# Fitting a nanobody to an HTH crp-type domain

A glutamate on one of the target's helices made a distinctive landmark, for the starting nanobody reached it with both a tyrosine and an arginine. The target was an HTH crp-type domain-containing protein from Eubacteriales, possibly represented by just one domain. All structures and outcomes here are a model's predictions, plausible but never checked by experiment.

Target: MNKLEFFTNDRYLVLKTLYEHQIEINNSEICPITQQEIADAIGCSKAKINMVLNELIDNGYVKIYNNTKGRYVLTEEAKKIMKKFKS

Starting nanobody: QVQLQESGGGLVQAGGSLRLSCAVSGSIFRIGLMGWYRQAPGKQREFVASILSGGSTIYRDSVKGRFTISRDNAKNTVYLQMNSLKPEDTAVYYCNALVDLSGRTGTLERYWGQGTQVTVSS

Co-folded model of the target and the binder:
């Protein structure tokens, strides 16, 4: 069933987008782009991006910075995954 | 006290090019992100492009390959080079910046310019 592969690709694509778009604030790296900006950049619906982001949060790859939507922090596990593909 | 000033909009034929500029002024500690949104009449404002302080860029899918965002950190200015313009690019283009005013709390505030009209004729 190819939809499972598609959802896997979407999770990676969203995580990669967050990883590639970070800034440093007070010795923390945060991604300051919004769900709508991610959706517009990838070319899919905001509802889809919301679902994928919630999956990434629930599975321990992403946290919300200071309970502020549109501010994301990648966990160390997520950073390890991304570094293996970018080293 | 933070002000954003756009320039470079105008009327251009389809296939043409324009370069937008936006200067950020005021008392600020740093700018984390600068970018562009646009809004056509009767439509919601949509994201166009952003550039982060580290230099990474992100584009709306429909403008990739045609638009290029860049920044001059010494001038606190962002540019949007728009090539191969289409009638559907017609909109008011708004500059925005995500600004750290004090550097003390890590709080970022978003500021907007007043917009510049881009009109692409067929």
């Amino acid at each position: 069933m190819n939809k499972l592969e598609f959802f896997t690709n979407d999770r990676y694509l969203v995580l990669k987008t967050l990883y590639e778009h970070q800034i440093e604030i007070n010795n923390s790296e945060i991604c300051p782009i919004t769900q709508q900006e991610i959706a517009d950049a990838i070319g899919c619906s905001k509802a889809k991006i919301n679902m994928v982001l919630n999956e990434l949060i629930d599975n321990g790859y992403v946290k919300i910075y200071n309970n502020t939507k549109g501010r994301y922090v990648l966990t160390e596990e997520a950073k390890k995954i991304m570094k293996k593909f970018k080293s | 006290q933070v002000q954003l000033q756009e320039s470079g909009g105008g009327l251009v034929q389809a296939g043409g090019s324009l370069r937008l500029s936006c200067a950020v002024s005021g008392s600020i500690f740093r700018i984390g992100l600068m970018g562009w949104y646009r809004q056509a009449p009767g439509k919601q404002r949509e994201f166009v492009a952003s550039i982060l302080s580290g230099g990474s860029t992100i584009y709306r899918d429909s403008v990739k390959g045609r638009f290029t965002i860049s920044r001059d950190n010494a001038k606190n200015t962002v540019y949007l080079q728009m090539n191969s313009l289409k009638p559907e690019d017609t909109a008011v283009y708004y500059c925005n910046a995500l600004v750290d005013l004090s550097g003390r709390t890590g709080t970022l505030e978003r500021y907007w310019g007043q917009g510049t009209q881009v009109t692409v004729s067929s």

Numbering runs sequentially along each chain, without an antibody scheme. The landmark was the target's Glu37, met by the binder's Tyr37 and Arg110. Nearby, binder framework residues engaged the target's Asp40 and Ala41, while the three CDR loops reached its stretch from Glu20 to Ile25, along with Pro32 and Arg71. Each mutant was made from the best design so far, the incumbent, and compared with it.

## 1. Tyr59Leu

The binder's Tyr59, in CDR2, only grazed the target's Ala41. With Tyr59Leu, the binder likely ranked far below the incumbent, and the model could not place it reliably. So slight a contact does not explain this; the ring's size and shape may have mattered within the nanobody itself.

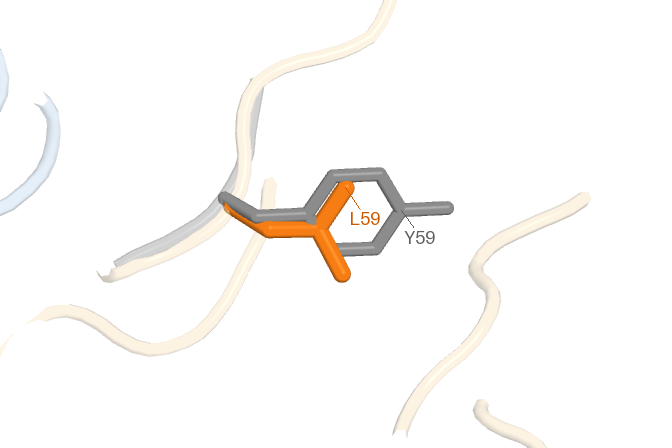
Tyr59Leu laid onto the earlier pose, with the old side chain gray and the new one orange; target residues, blue in these close-ups, are too distant to appear. In every panel, a dashed line is a polar contact in that particular model; the text goes by what most predictions agree on, which may be fewer bonds.

## 2. Arg30Lys

Arg30, in the binder's CDR1, hydrogen-bonded to the backbone of the target's Glu24. All told, the Arg30Lys mutant was predicted to bind much more strongly, and it became the incumbent. Lysine kept the bond, while the binder's Asp100 and Leu108 gained packing against the target's Ile25 and Arg71, respectively. A slimmer positive group may have let CDR3 settle closer.

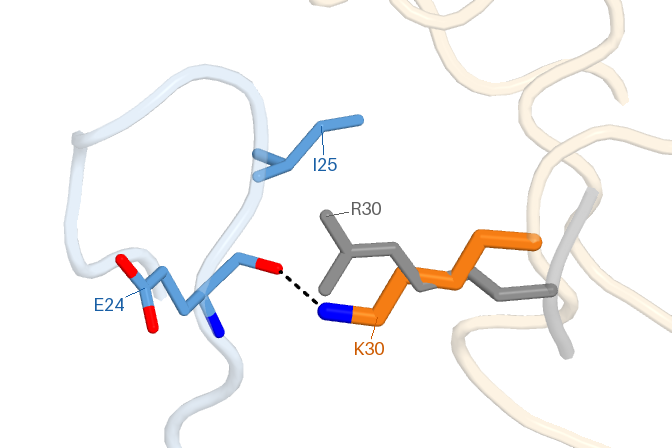
Arg30Lys beside the target's Glu24 and Ile25.

## 3. Arg110Gln

The binder's Arg110, in CDR3, formed a salt bridge with the target's Glu37 but lay near the like-charged target Arg71. Predicted binding by the Arg110Gln mutant trailed the incumbent's badly, and no dependable pose emerged. Glutamine can hydrogen-bond but is neutral, so the attraction lost probably outweighed any repulsion relieved.

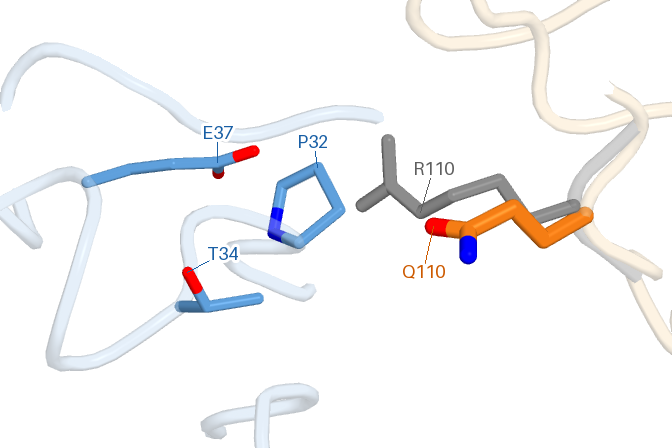
Arg110Gln laid onto the earlier pose, near the target's Pro32, Thr34 and Glu37.

## 4. Asp100Leu

Asp100, in the binder's CDR3, rested against the target's Ile25. On this prediction, Asp100Leu would make binding much weaker. Leucine might seem a natural partner for isoleucine, yet it made no lasting contact, and the binder's Gly106 lost its backbone hydrogen bond to the target's Tyr65. Aspartate may have helped shape the loop.

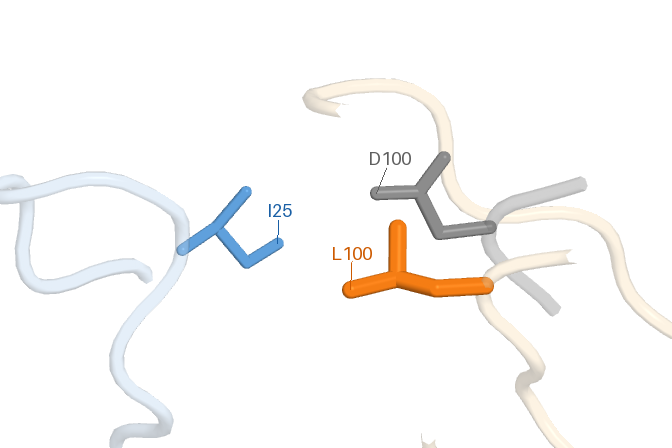
Asp100Leu near the target's Ile25.

## 5. Ser53Leu/Ser56Tyr

In the binder's CDR2, Ser53 brushed the target's Ile23, and Ser56 its Glu20 and His21. With both replacements, the binder likely fell far below the incumbent. Its position on the target became uncertain. Larger side chains may have crowded this turn, though neither can be blamed individually.

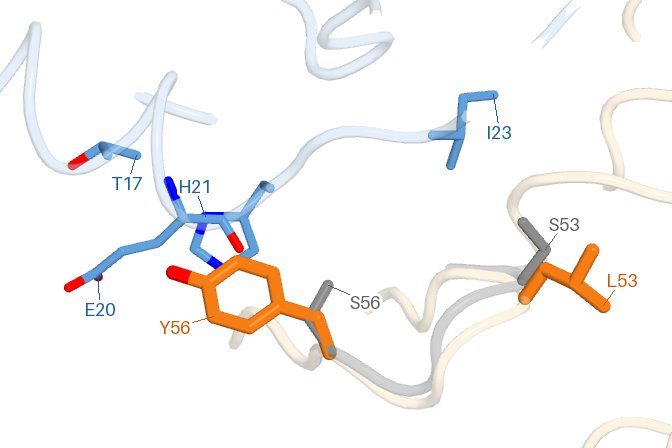
Ser53Leu/Ser56Tyr laid onto the earlier pose, with the target's Glu20, His21 and Ile23.

## 6. Ser56His/Leu108Gln

The binder's Ser56 lightly touched the target's Glu20 and His21. Its Leu108, in CDR3, lay against the target's Ile25 and Arg71, with a backbone hydrogen bond to the latter. Overall, this mutant was predicted to bind far more weakly and had no settled pose. A polar amide would poorly replace leucine's hydrophobic packing, but the histidine may also have contributed.

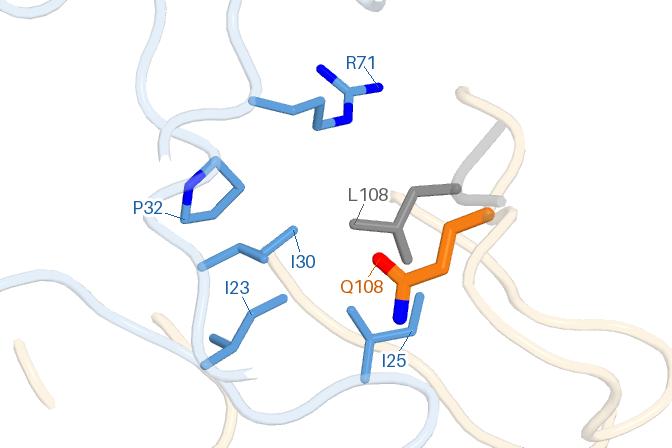
Leu108Gln laid onto the earlier pose, among the target's Ile23, Ile25, Ile30, Pro32 and Arg71.

## 7. Arg110Tyr

Tyrosine replaced the binder arginine that paired with the target's Glu37 and sat near its Arg71. Modelled binding fell far short of the incumbent's, without a trustworthy pose. Tyrosine offered bulk and a hydrogen-bond donor, which apparently could not stand in for a flexible, positive side chain.

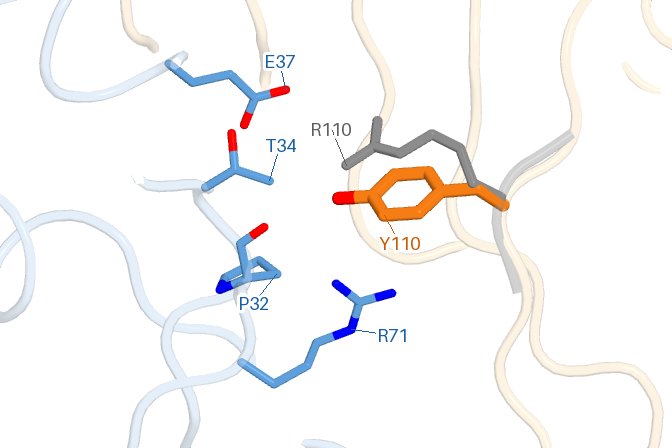
Arg110Tyr laid onto the earlier pose, near the target's Pro32, Thr34, Glu37 and Arg71.

## 8. Ile58Asp/Leu98Ile

The binder's Ile58, in CDR2, nestled against the target's His21, Ile33 and Ala41, while Leu98, in CDR3, leaned on the target's Arg71. On this prediction, the pair would weaken binding greatly. The model found no convincing arrangement. Burying a carboxylate in a largely hydrophobic patch is a plausible cause, although isoleucine's different branching at 98 was not tested separately.

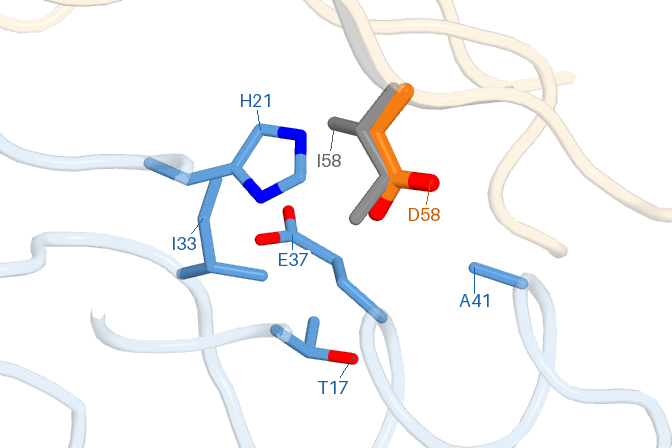
Ile58Asp laid onto the earlier pose, facing the target's His21, Ile33, Glu37 and Ala41.

## 9. Thr105Ser/Gly106Gln

In the binder's CDR3, Thr105 skimmed the target's Asn26 and Asn66, and Gly106 hydrogen-bonded through its backbone to the target's Tyr65. With these replacements, the binder likely ranked far beneath the incumbent, and its placement was unreliable. Glycine permits backbone angles that other residues resist, so its loss may have distorted the loop, though Thr105Ser could share responsibility.

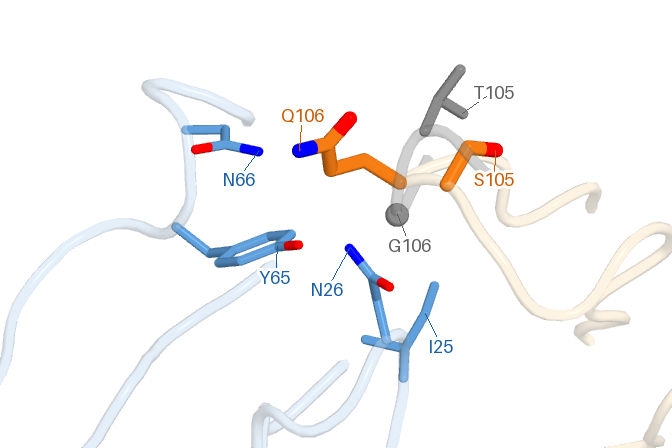
Thr105Ser/Gly106Gln near the target's Ile25, Asn26, Tyr65 and Asn66.

## 10. Ile58Gln/Thr107Met

The binder's Ile58 filled the patch formed by the target's His21, Ile33 and Ala41, whereas Thr107, in CDR3, scarcely reached the target's Ile25. All told, the mutant was expected to bind much more weakly. No clear pose remained. This second polar residue at 58 hinted that the patch preferred hydrocarbon, but again a companion replacement clouded the inference.

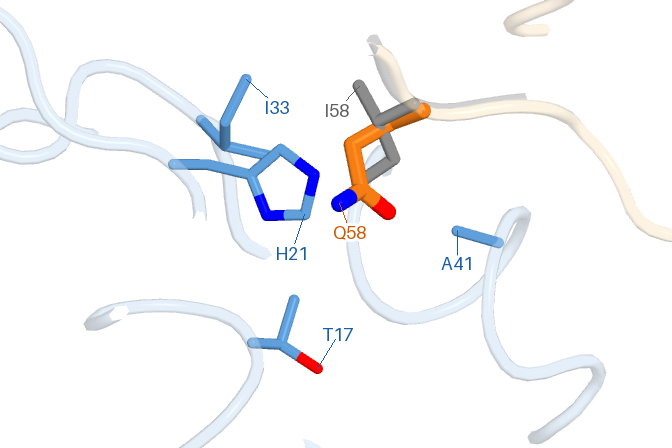
Ile58Gln laid onto the earlier pose, with the target's Thr17, His21, Ile33 and Ala41.

## 11. Tyr59Trp

Tryptophan replaced the binder's Tyr59, at the fringe of the target's Ala41. Predicted binding lagged far behind the incumbent's. The larger ring still only grazed Ala41, and the binder's Leu108 lost its packing on the target's Arg71. Aromatic character alone seemed insufficient; the extra bulk may have shifted the nanobody.

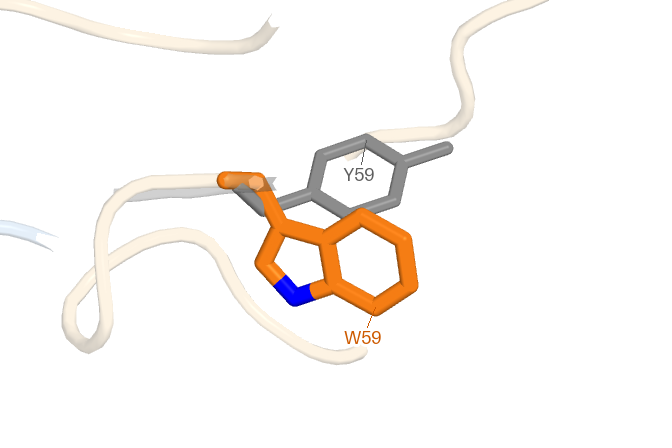
Tyr59Trp, with no target residue close enough to be drawn.

## 12. Ile58Leu/Tyr59Phe

The binder's Ile58 sat against the target's His21, Ile33 and Ala41, and Tyr59 just touched that alanine. On this prediction, Ile58Leu/Tyr59Phe would make binding stronger, so both joined Lys30 in a new incumbent. Each position kept its contacts. Elsewhere, the binder's Asp61 gained packing on the target's Gly43, while its Asp100 eased away from the target's Ile25. Preserving a hydrophobic side chain and a six-membered ring may have allowed a small improvement in seating, but neither replacement can take sole credit.

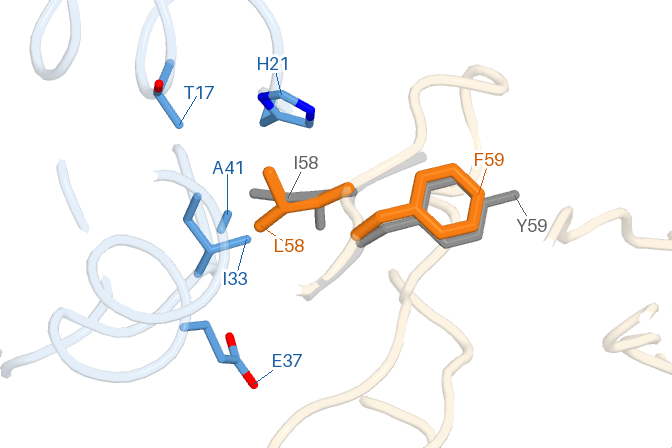
Ile58Leu/Tyr59Phe beside the target's His21, Ile33, Glu37 and Ala41.

## 13. Leu98Trp/Arg110Tyr

The binder's Leu98 now lay against the target's Pro32 and Arg71, and Arg110 still paired with the target's Glu37. With both replaced, the binder likely ranked far below the incumbent and could not be placed with confidence. Arg110Tyr alone had been very damaging earlier, so this revealed little about the tryptophan.

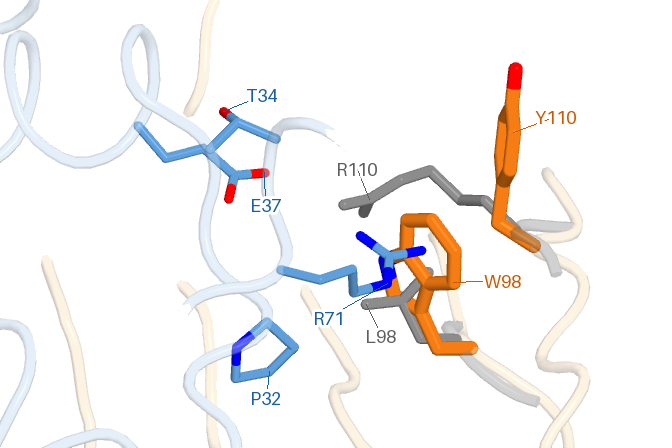
Leu98Trp/Arg110Tyr laid onto the earlier pose, near the target's Pro32, Thr34, Glu37 and Arg71.

## 14. Ser53Thr/Gly106Ser

The binder's Ser53 brushed the target's Ile23, and the backbone of Gly106 bonded to the target's Tyr65. Overall, this mutant was predicted to bind more weakly. Thr53 made no consistent contact, while Ser106 both hydrogen-bonded to Tyr65 and packed against it. These contacts do not explain the decline; strain in either loop might.

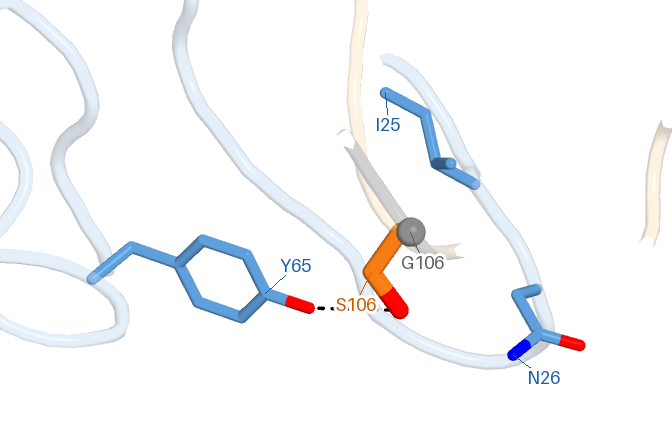
Gly106Ser near the target's Ile25, Asn26 and Tyr65.

## 15. Lys30Arg/Asp100Trp

The binder's Lys30 bonded to the backbone of the target's Glu24, and Asp100 only skirted the target's Ile25. Computed binding by this mutant trailed the incumbent's. Trp100 packed on the target's Ile23 and Ile25, and the binder's Phe47 gained a backbone hydrogen bond to the target's Asp40. However, Arg30 hardly reached Glu24, and the binder's Gly106 and Arg110 lost their bonds to the target's Tyr65 and Glu37. The new packing may have displaced CDR3, though undoing the helpful Arg30Lys probably cost something too.

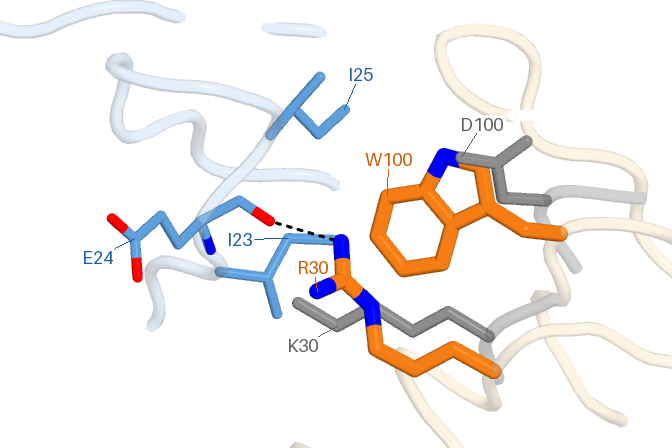
Lys30Arg/Asp100Trp beside the target's Ile23, Glu24 and Ile25.

## 16. Arg110Asn

Asparagine replaced the binder's Arg110, the salt-bridge partner of the target's Glu37. On this prediction, binding would be far weaker, with no well-defined pose. Asparagine is short as well as neutral, and its result supported the inference that this position needed charge and reach.

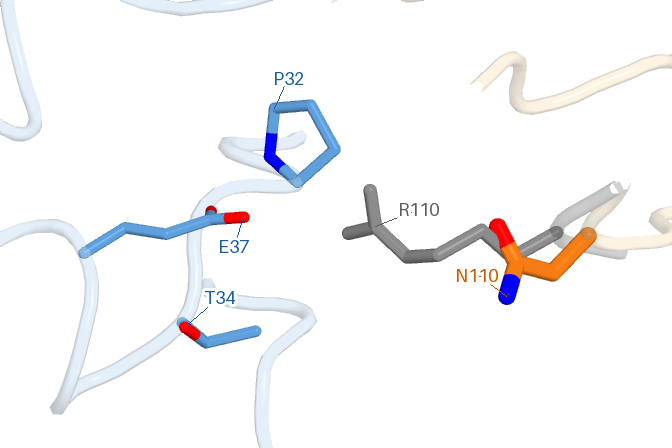
Arg110Asn laid onto the earlier pose, near the target's Pro32, Thr34 and Glu37.

## 17. Leu98Trp

The binder's Leu98, packed against the target's Pro32 and Arg71, was now replaced alone. With Leu98Trp, the binder likely ranked far under the incumbent, and its pose was uncertain. Tryptophan was thus damaging even with Arg110 present, presumably because the space suited leucine's size and shape.

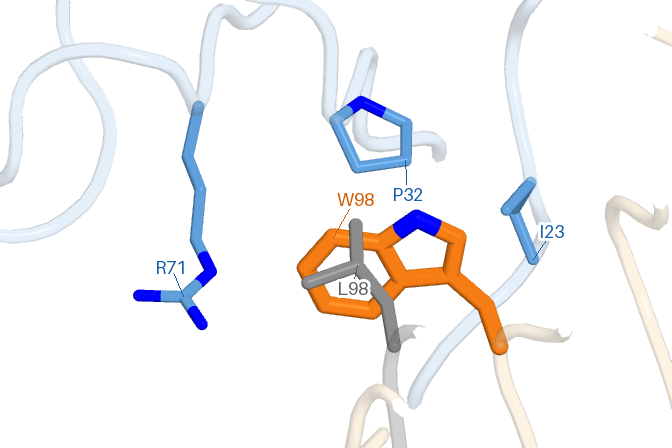
Leu98Trp near the target's Ile23, Pro32 and Arg71.

## 18. Leu108Phe

The binder's Leu108 packed on the target's Ile25 and Arg71 and made a backbone hydrogen bond to that arginine. All told, Leu108Phe was predicted to bind more weakly. Phenylalanine kept the bond but packed on the target's Ile23 and Ile25 instead. Although the binder's Phe47 gained a backbone bond to the target's Asp40, its Lys30, Gly106 and Arg110 lost their links to the target's Glu24, Tyr65 and Glu37. The ring apparently fitted at its neighbors' expense.

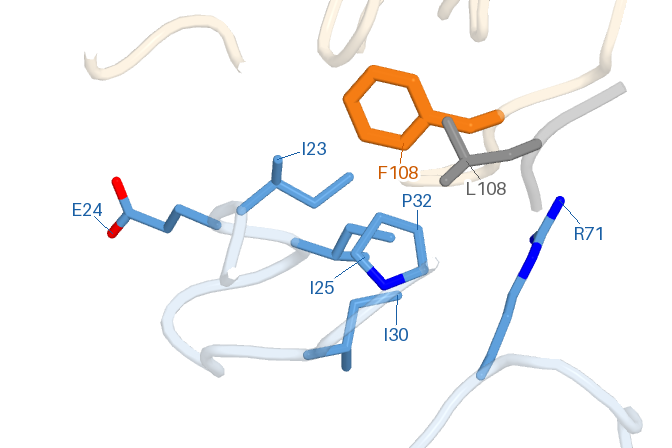
Leu108Phe among the target's Ile23, Glu24, Ile25, Ile30, Pro32 and Arg71.

## 19. Ser56Gly/Thr57Pro

In the binder's CDR2, Ser56 hydrogen-bonded to the backbone of the target's Glu20, and the backbone of Thr57 to the target's His21. Predicted binding by this mutant fell short of the incumbent's. Pro57 retained the backbone bond, but Gly56 merely brushed His21. Losing the serine's bond is a plausible cause, though proline may also have constrained the loop.

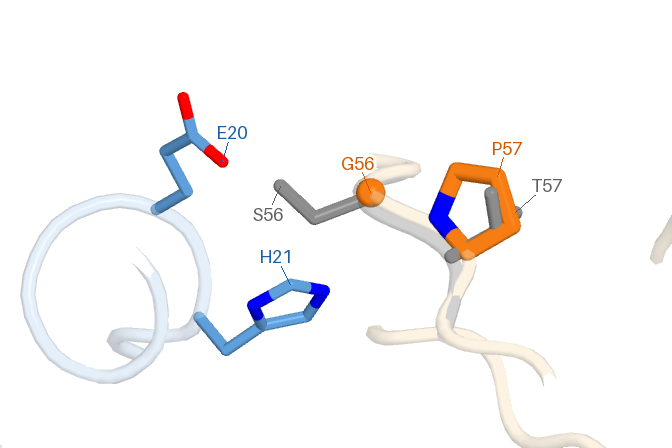
Ser56Gly/Thr57Pro beside the target's Glu20 and His21.

## What the target wants from a binder

The best design was mutant 12, carrying Arg30Lys/Ile58Leu/Tyr59Phe. It had a confidently modelled interface and was predicted to bind far better than the starting nanobody.

Final nanobody: QVQLQESGGGLVQAGGSLRLSCAVSGSIFKIGLMGWYRQAPGKQREFVASILSGGSTLFRDSVKGRFTISRDNAKNTVYLQMNSLKPEDTAVYYCNALVDLSGRTGTLERYWGQGTQVTVSS

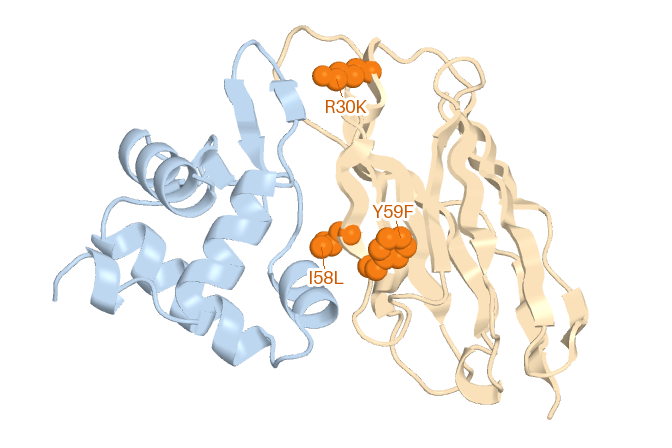
The final complex, with the target pale blue, the binder pale orange and side chains that differ from the start as orange spheres.

The predictions favored positive side chains at two binder positions: arginine at 110, facing the target's Glu37, and lysine at 30, bonding to the backbone of the target's Glu24. They also favored medium-sized hydrophobic side chains: binder Leu58 against the target's His21, Ile33 and Ala41, Leu98 against its Pro32 and Arg71, and Leu108 against its Ile25 and Arg71. At binder position 59, a single six-membered ring fared best despite little target contact.

The binder's Tyr37, Phe47, Arg60, Asp61 and Lys64 engaged the target between Glu37 and Gly43, and its Leu52 covered the target's His21 to Ile23. None was varied, so their preferences remain unknown.

The modelled results argued against neutral residues at binder position 110, large rings at 98 or 108, tryptophan or leucine at 59, and hydrophobic substitutes for Asp100. More tentatively, since the evidence came from paired replacements, they favored avoiding polar residues at 58 and 108 and keeping Ser53, Ser56 and Gly106. The predicted gains came from conservative replacements that preserved the chemistry already in place.